The target is AGR378Cp from Eremothecium: MAGSEVARRPVQIAEFKTAVRELSQQELAAARQALEARARQLARTSERLARHVQELEQQEGEGGNLALFRTSLRENEVVLGNCRERLEAVGLEEEFRGYAGATAADGRPQKQARAHN

The starting binder is a nanobody, numbered sequentially along its chain: QVQLQESGGGLVQAGGSLRLSCAASGSFFDPNIMGWYRQAPGKLRELVAAITLLGNAQYADSVKGRFTISRDNAKNTVYLQMNSLKAEDTAVYYCNAEDVDPDGPKSYWGQGTQVTVSS

The two are predicted to dock like this:
Amino acid sequence: MAGSEVARRPVQIAEFKTAVRELSQQELAAARQALEARARQLARTSERLARHVQELEQQEGEGGNLALFRTSLRENEVVLGNCRERLEAVGLEEEFRGYAGATAADGRPQKQARAHN
Amino acid sequence: QVQLQESGGGLVQAGGSLRLSCAASGSFFDPNIMGWYRQAPGKLRELVAAITLLGNAQYADSVKGRFTISRDNAKNTVYLQMNSLKAEDTAVYYCNAEDVDPDGPKSYWGQGTQVTVSS
């Protein structure tokens, strides 16, 4: 499972892509699995928030809480989008390693081939 | 079980400041909204301030400019910085968390902390 600093602090996607290149095959697979699980949870949370917002919209004259839940829904959608962007980056790295694996004949991980300038 | 624990209340002179804290405990709890309500004797409980997971805040008009809400998501803790306190701010202050789970929305409340502003 990805560490808490990856889950808590939103890093720029470019920094994430760089970090992904340094992962072992096992770490890369674990990262994909964790991001998939997180995306499913976030999607379910968005569905629940959207349902609650709809319920509040049907109530007469209720203040404050509707605006807070609308904001919470929009925020959850942003986090979900960021999670899916990271999943895409992991998928591209997995594809790259599959292609590059046929060319790395010395038994070393593909990241050594990349680290060579 | 989710539990909310307030701290930081007490007696303060008018014009003074207090900082309230509320820590939420419970495994895998990450509430969408945390906030503060207050209730003076004989009055209805009213919203003071609330803040979303990413830091968007709402304030009651009566405290705007004097109170600041913030949250530390790593600690599941919400804070209320109360400046320029007035006698009208005297009340029990309750921490609140709002979340949505599979069975529907859930509201959680602390036991309250007394704030008393002397003139």

Every structure and every change in binding described here is a computed prediction, not a measurement.

What does D101->W do in the binder's CDR3, where the aspartate only grazes the target's R48? The modelled interaction gets weaker than that of the template, meaning the best design so far, which here is the starting nanobody. The variant cannot be placed reliably on the target, so no contacts explain the loss, though tryptophan may be too bulky for this spot.

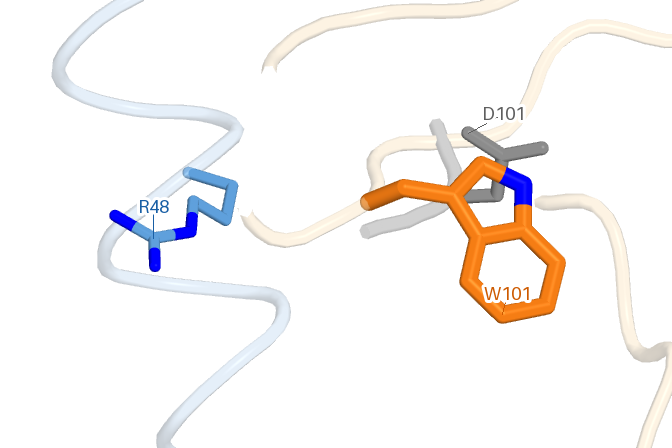
D101->W is shown near target R48, with the old side chain gray, the new one orange and target residues blue. Only one of the repeated predictions is pictured each time, with dashes for its possible hydrogen bonds; the text goes by what most predictions agree on, which may be fewer bonds.

How does Q58->I fare in CDR2, where the glutamine rests against target L68? It comes out behind in the prediction and is dropped. Isoleucine keeps that contact and adds target G64, while binder I33 gains target S72. The added contacts do not explain the result, but the position may prefer a polar side chain.

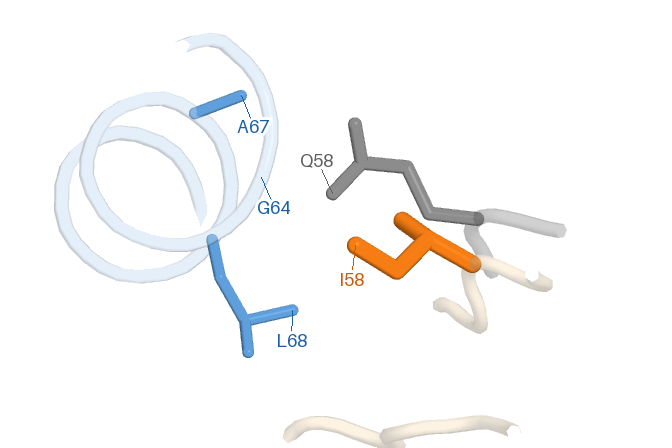
Q58->I is shown with target G64, A67 and L68.

Binder E98 in CDR3 lies against target F69, so what follows from E98->N? Predicted affinity is about the same, and the template keeps E98. The shorter asparagine hardly reaches the ring, which suggests that neither this close contact nor the negative charge is essential.

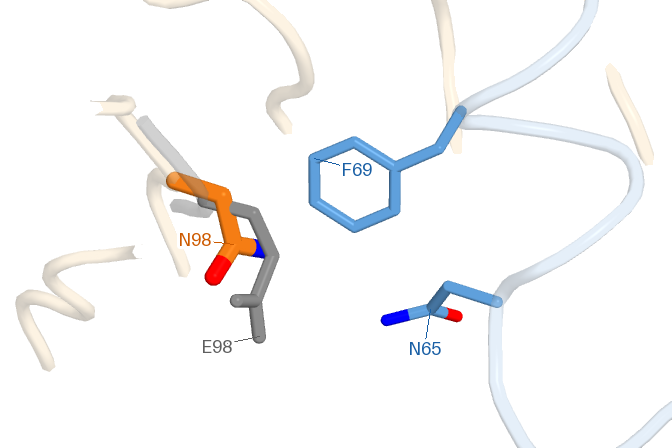
E98->N appears beside target N65 and F69.

What happens with N32->T + T52->G + P102->G? Binder N32 brushes target T45, L49 and S72, binder T52 meets target T71 and hydrogen-bonds to E75, and binder P102 leans on target R48. The modelled interaction gets much weaker, with no dependable placement. Glycine cannot make threonine's side-chain bond and may loosen both loops, but no single swap can be blamed.

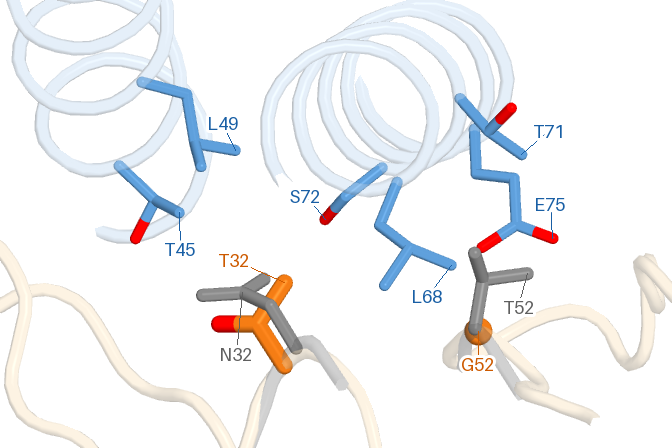
N32->T and T52->G are shown with target T45, L49, L68, T71, S72 and E75.

What about I33->V in CDR1, where the isoleucine nestles against target L68 and F69? The swap is expected to reduce affinity and is not kept. The binding arrangement becomes uncertain. Valine is one carbon smaller and plausibly covers this hydrophobic pair less well.

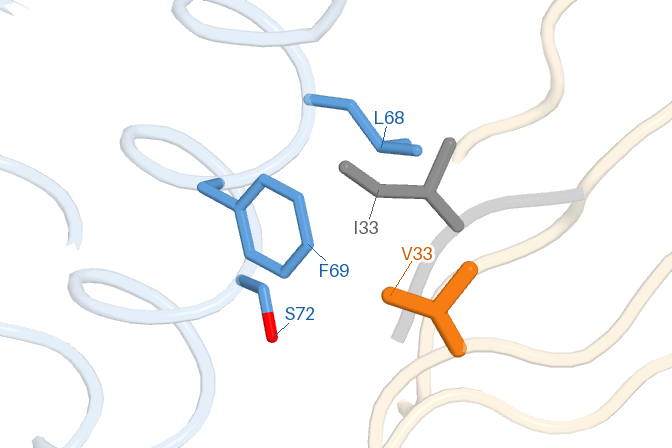
I33->V is drawn with target L68, F69 and S72.

How does the binder respond to L54->M + Q58->E + P105->L? Its L54 touches target E75 and forms a backbone hydrogen bond to it, while its Q58 and P105 meet target L68 and H52, respectively. The variant comes out about level in the prediction, so the template stands.

All three positions keep their partners, and L105 adds target F69. Binder V100 gains target T45, and binder D101 and P102 form backbone hydrogen bonds to target R48, although the proline no longer rests against it. These gains and losses may offset one another.

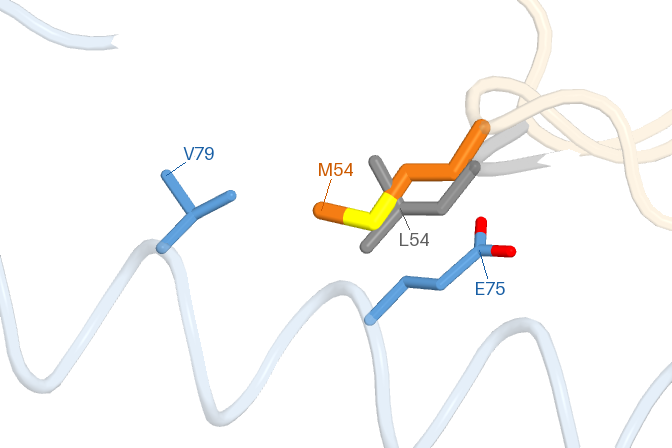
L54->M is shown next to target E75 and V79.

What comes of A50->W + L54->E + P105->R, at binder positions that contact target L68, E75 and H52, respectively? The variant falls far behind in the prediction and finds no convincing fit. Glutamate may repel target E75, and tryptophan may crowd target L68, but the three effects cannot be separated.

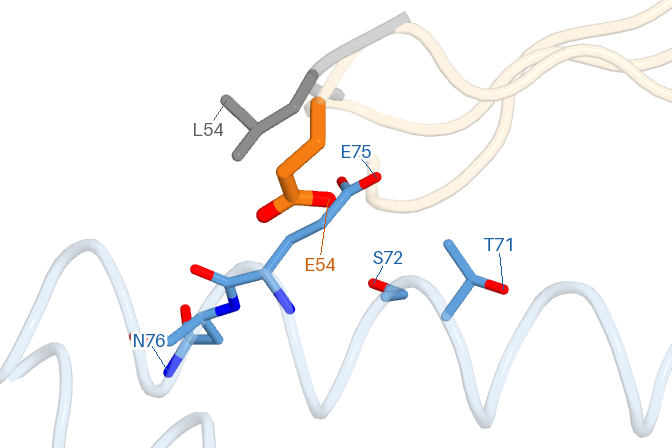
L54->E is shown with target T71, S72, E75 and N76, with the variant laid onto the earlier design's pose.

What does T52->D do to a CDR2 residue that touches target T71 and hydrogen-bonds to target E75? It is expected to reduce affinity sharply, and no trustworthy complex emerges. The likely reason is that a hydroxyl able to donate a hydrogen bond gives way to a negative charge facing the target's own carboxylate.

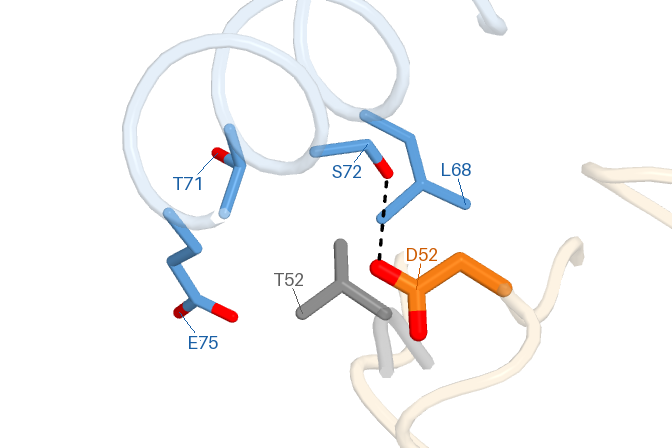
T52->D appears among target L68, T71, S72 and E75.

Does L54->I matter, given that the leucine lies against target E75 and bonds to it through the backbone? The modelled interaction gets much weaker, leaving the new contacts unknown. The two side chains are equal in size, so shape is the probable cause: isoleucine branches right beside the backbone and may distort this part of CDR2.

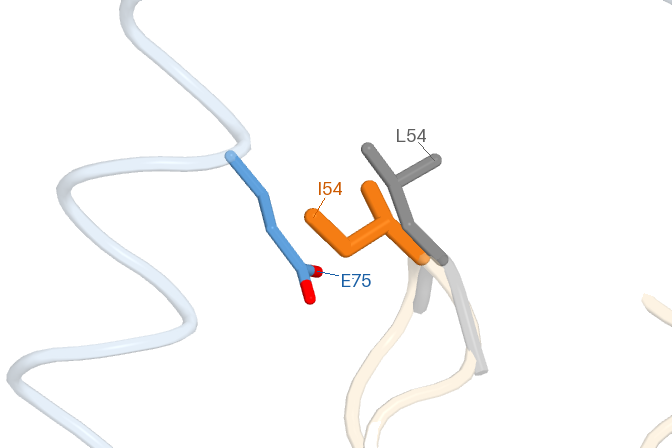
L54->I is shown beside target E75, with the variant overlaid on the earlier design's pose.

What is the effect of I33->A, where the isoleucine contacts target L68 and F69? The variant comes out far behind in the prediction, without a reliable position on the target. Alanine removes more side chain than valine and costs more, which suggests that this patch needs substantial hydrophobic bulk.

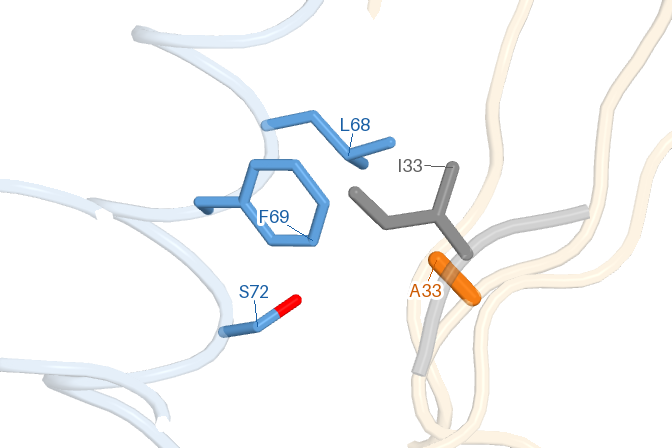
I33->A is drawn with target L68, F69 and S72.

How does D101->T fare, replacing the aspartate that skims target R48? It is expected to enhance affinity, and this variant becomes the template. Threonine touches that arginine just as lightly, so the contacts do not explain the gain. A small, neutral residue may suit the conformation of CDR3 better than aspartate or tryptophan.

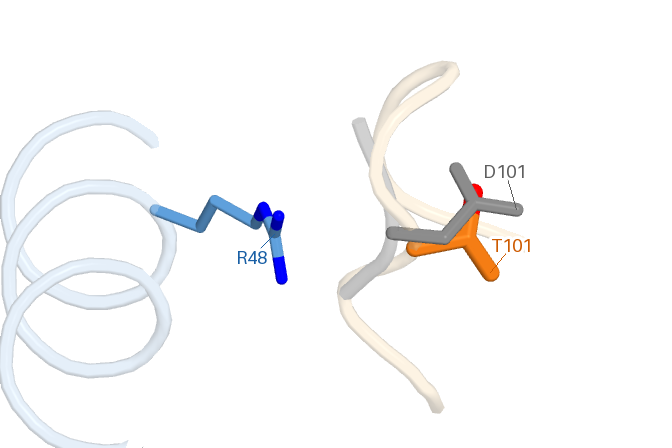
D101->T is shown near target R48.

What follows from L54->Y, where the template's leucine meets target E75 and V79 and makes a backbone hydrogen bond to the former? The modelled interaction gets stronger, and Y54 joins T101 in the template. Tyrosine stays against both target residues, though the backbone bond is gone. Its ring may offer a broader surface while avoiding isoleucine's branch beside the backbone.

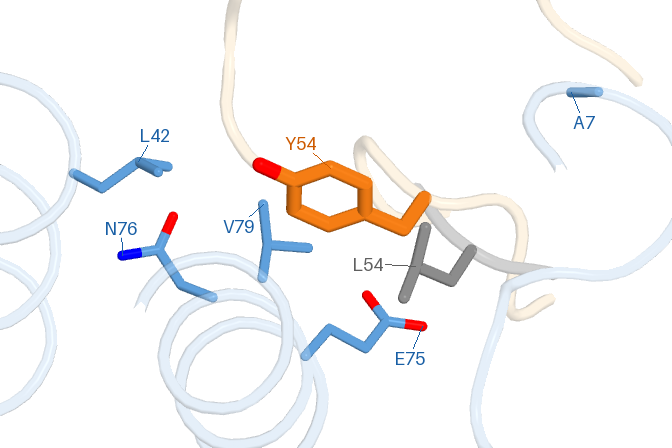
L54->Y appears with target A7, L42, E75, N76 and V79.

What does E98->V + V100->Y + P102->D do to CDR3? Binder E98 contacts target F69, binder V100 sits among target R48, L49 and H52, and binder P102 also meets that arginine. The combination is expected to reduce affinity greatly, and it yields no credible arrangement. Tyrosine may be too large for the valine's niche, though either other swap could contribute.

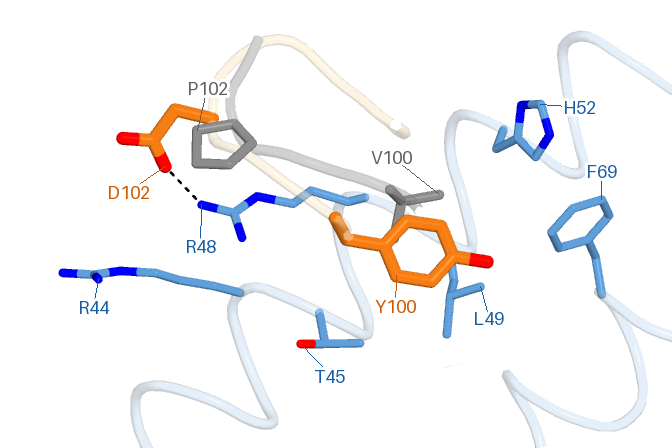
V100->Y and P102->D are shown with target R44, T45, R48, L49, H52 and F69.

And what of N32->Y + Q58->Y + E98->L, at binder positions now touching target L49, L68 and F69, respectively? The modelled interaction gets far weaker, and the swaps are discarded. With the placement uncertain, contacts offer no explanation. Two new aromatic rings could crowd the interface, but none of these swaps is tested alone.

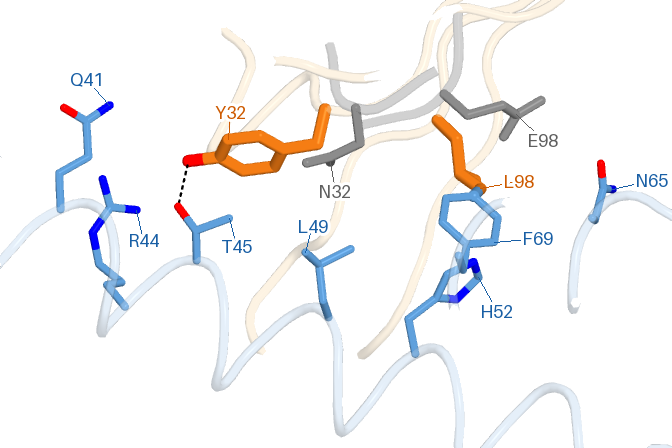
N32->Y and E98->L are drawn with target Q41, R44, T45, L49, H52, N65 and F69.

How does I33->L compare, at the position facing target L68 and F69? The prediction is essentially unchanged, and the template keeps I33. Leucine holds both contacts, while binder N56 loses its hydrogen bond to target E75. Unlike valine and alanine, leucine preserves the hydrophobic volume, which is probably what matters here.

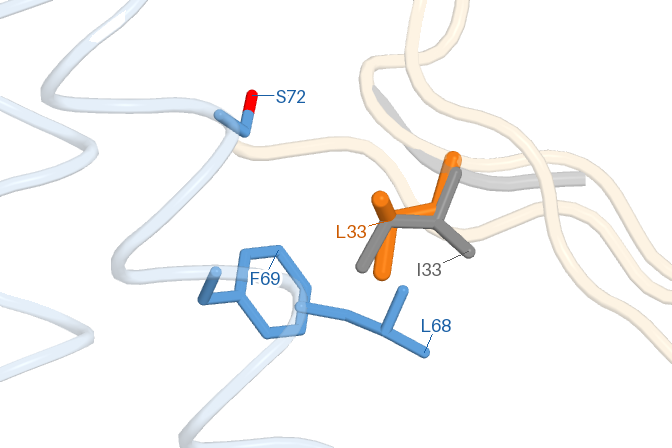
I33->L appears beside target L68, F69 and S72.

What happens with A50->K, where the alanine sits against target L68? The variant comes out behind in the prediction, so alanine stays. Lysine keeps the contact and adds a hydrogen bond to target N65. Fitting a long, charged side chain into this space may cost more than the bond returns.

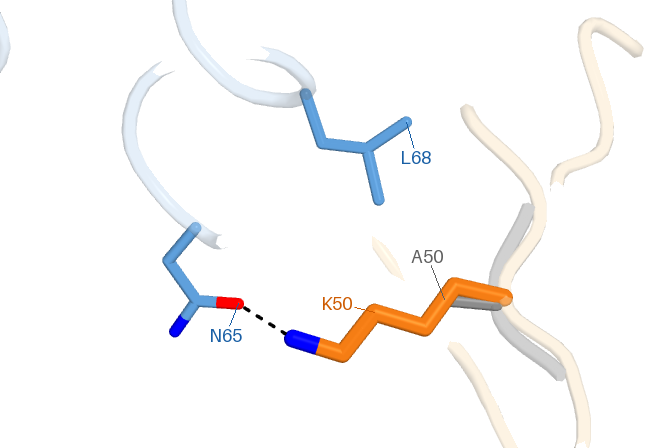
A50->K is shown with target N65 and L68.

Where does N56->L + V100->T + P105->V lead? Binder N56 touches target T71 and E75 and hydrogen-bonds to the latter, binder V100 meets target R48, L49 and H52, and binder P105 shares that histidine. The modelled interaction gets much weaker, and the template is unchanged.

L56 still touches target E75 but cannot bond to it, and both L56 and binder T52 lose target T71. T100 loses target H52, while V105 keeps it and adds target F69. The losses in either loop could be responsible.

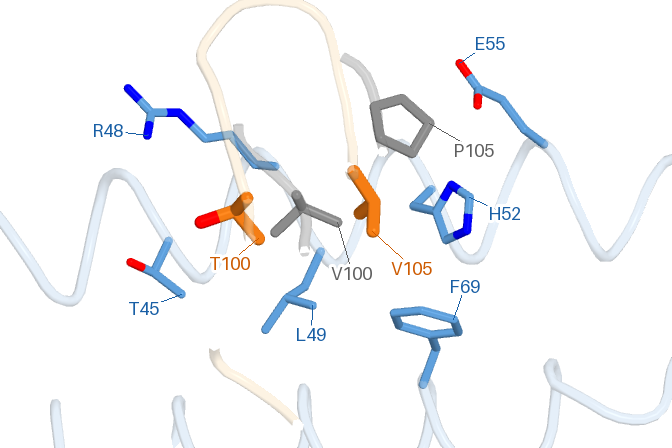
V100->T and P105->V appear with target T45, R48, L49, H52, E55 and F69.

What results from I33->L + N56->T + E98->Q? Binder I33 contacts target L68 and F69, binder N56 meets target T71 and E75, bonding to the glutamate, and binder E98 lies on target F69. The variant comes out ahead in the prediction and becomes the template.

L33 keeps its partners and adds target N65, T56 retains target T71 and the bond to E75, and Q98 stays on target F69. Binder T52 loses its contact with target T71. Since I33->L alone makes little difference, the gain probably involves the other swaps or the combination.

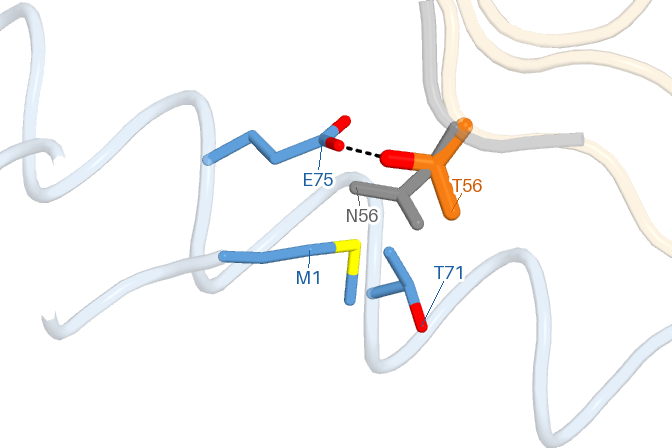
N56->T is drawn with target M1, T71 and E75.

Which design is best overall? It carries I33->L + L54->Y + N56->T + E98->Q + D101->T and comes out far ahead of the start in the prediction, with moderate confidence in its modelled interface.

Its sequence is: QVQLQESGGGLVQAGGSLRLSCAASGSFFDPNLMGWYRQAPGKLRELVAAITLYGTAQYADSVKGRFTISRDNAKNTVYLQMNSLKAEDTAVYYCNAQDVTPDGPKSYWGQGTQVTVSS

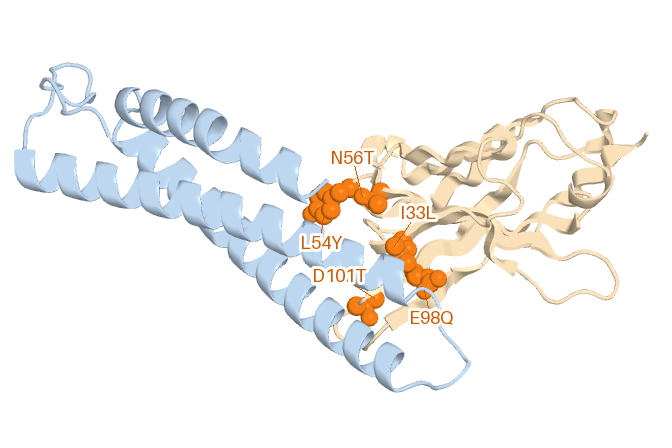
The whole final complex is shown with the target pale blue, the binder pale orange and side chains that differ from the start as orange spheres.

What, then, does this target want from a binder? On its helical surface, the predictions favor a leucine-sized hydrophobic residue at binder position 33, against target L68 and F69, with glutamines at binder 58 and 98 alongside. Around target E75, they favor small, neutral hydrogen-bond donors at binder 52 and 56, and a tyrosine at binder 54 that also reaches target V79. In CDR3, V100, P102 and P105 together cover target R48, L49 and H52, with threonine preferred at binder 101. Binder N32 also meets target L49, and framework Y37 hydrogen-bonds to target N65.

In the binder, the predictions disfavor shrinking residue 33, aspartate at 52, isoleucine at 54 or 58, lysine at 50 and tryptophan at 101. Extra contacts alone do not ensure a stronger modelled interaction, and matching size, shape and charge to each site appears to matter more.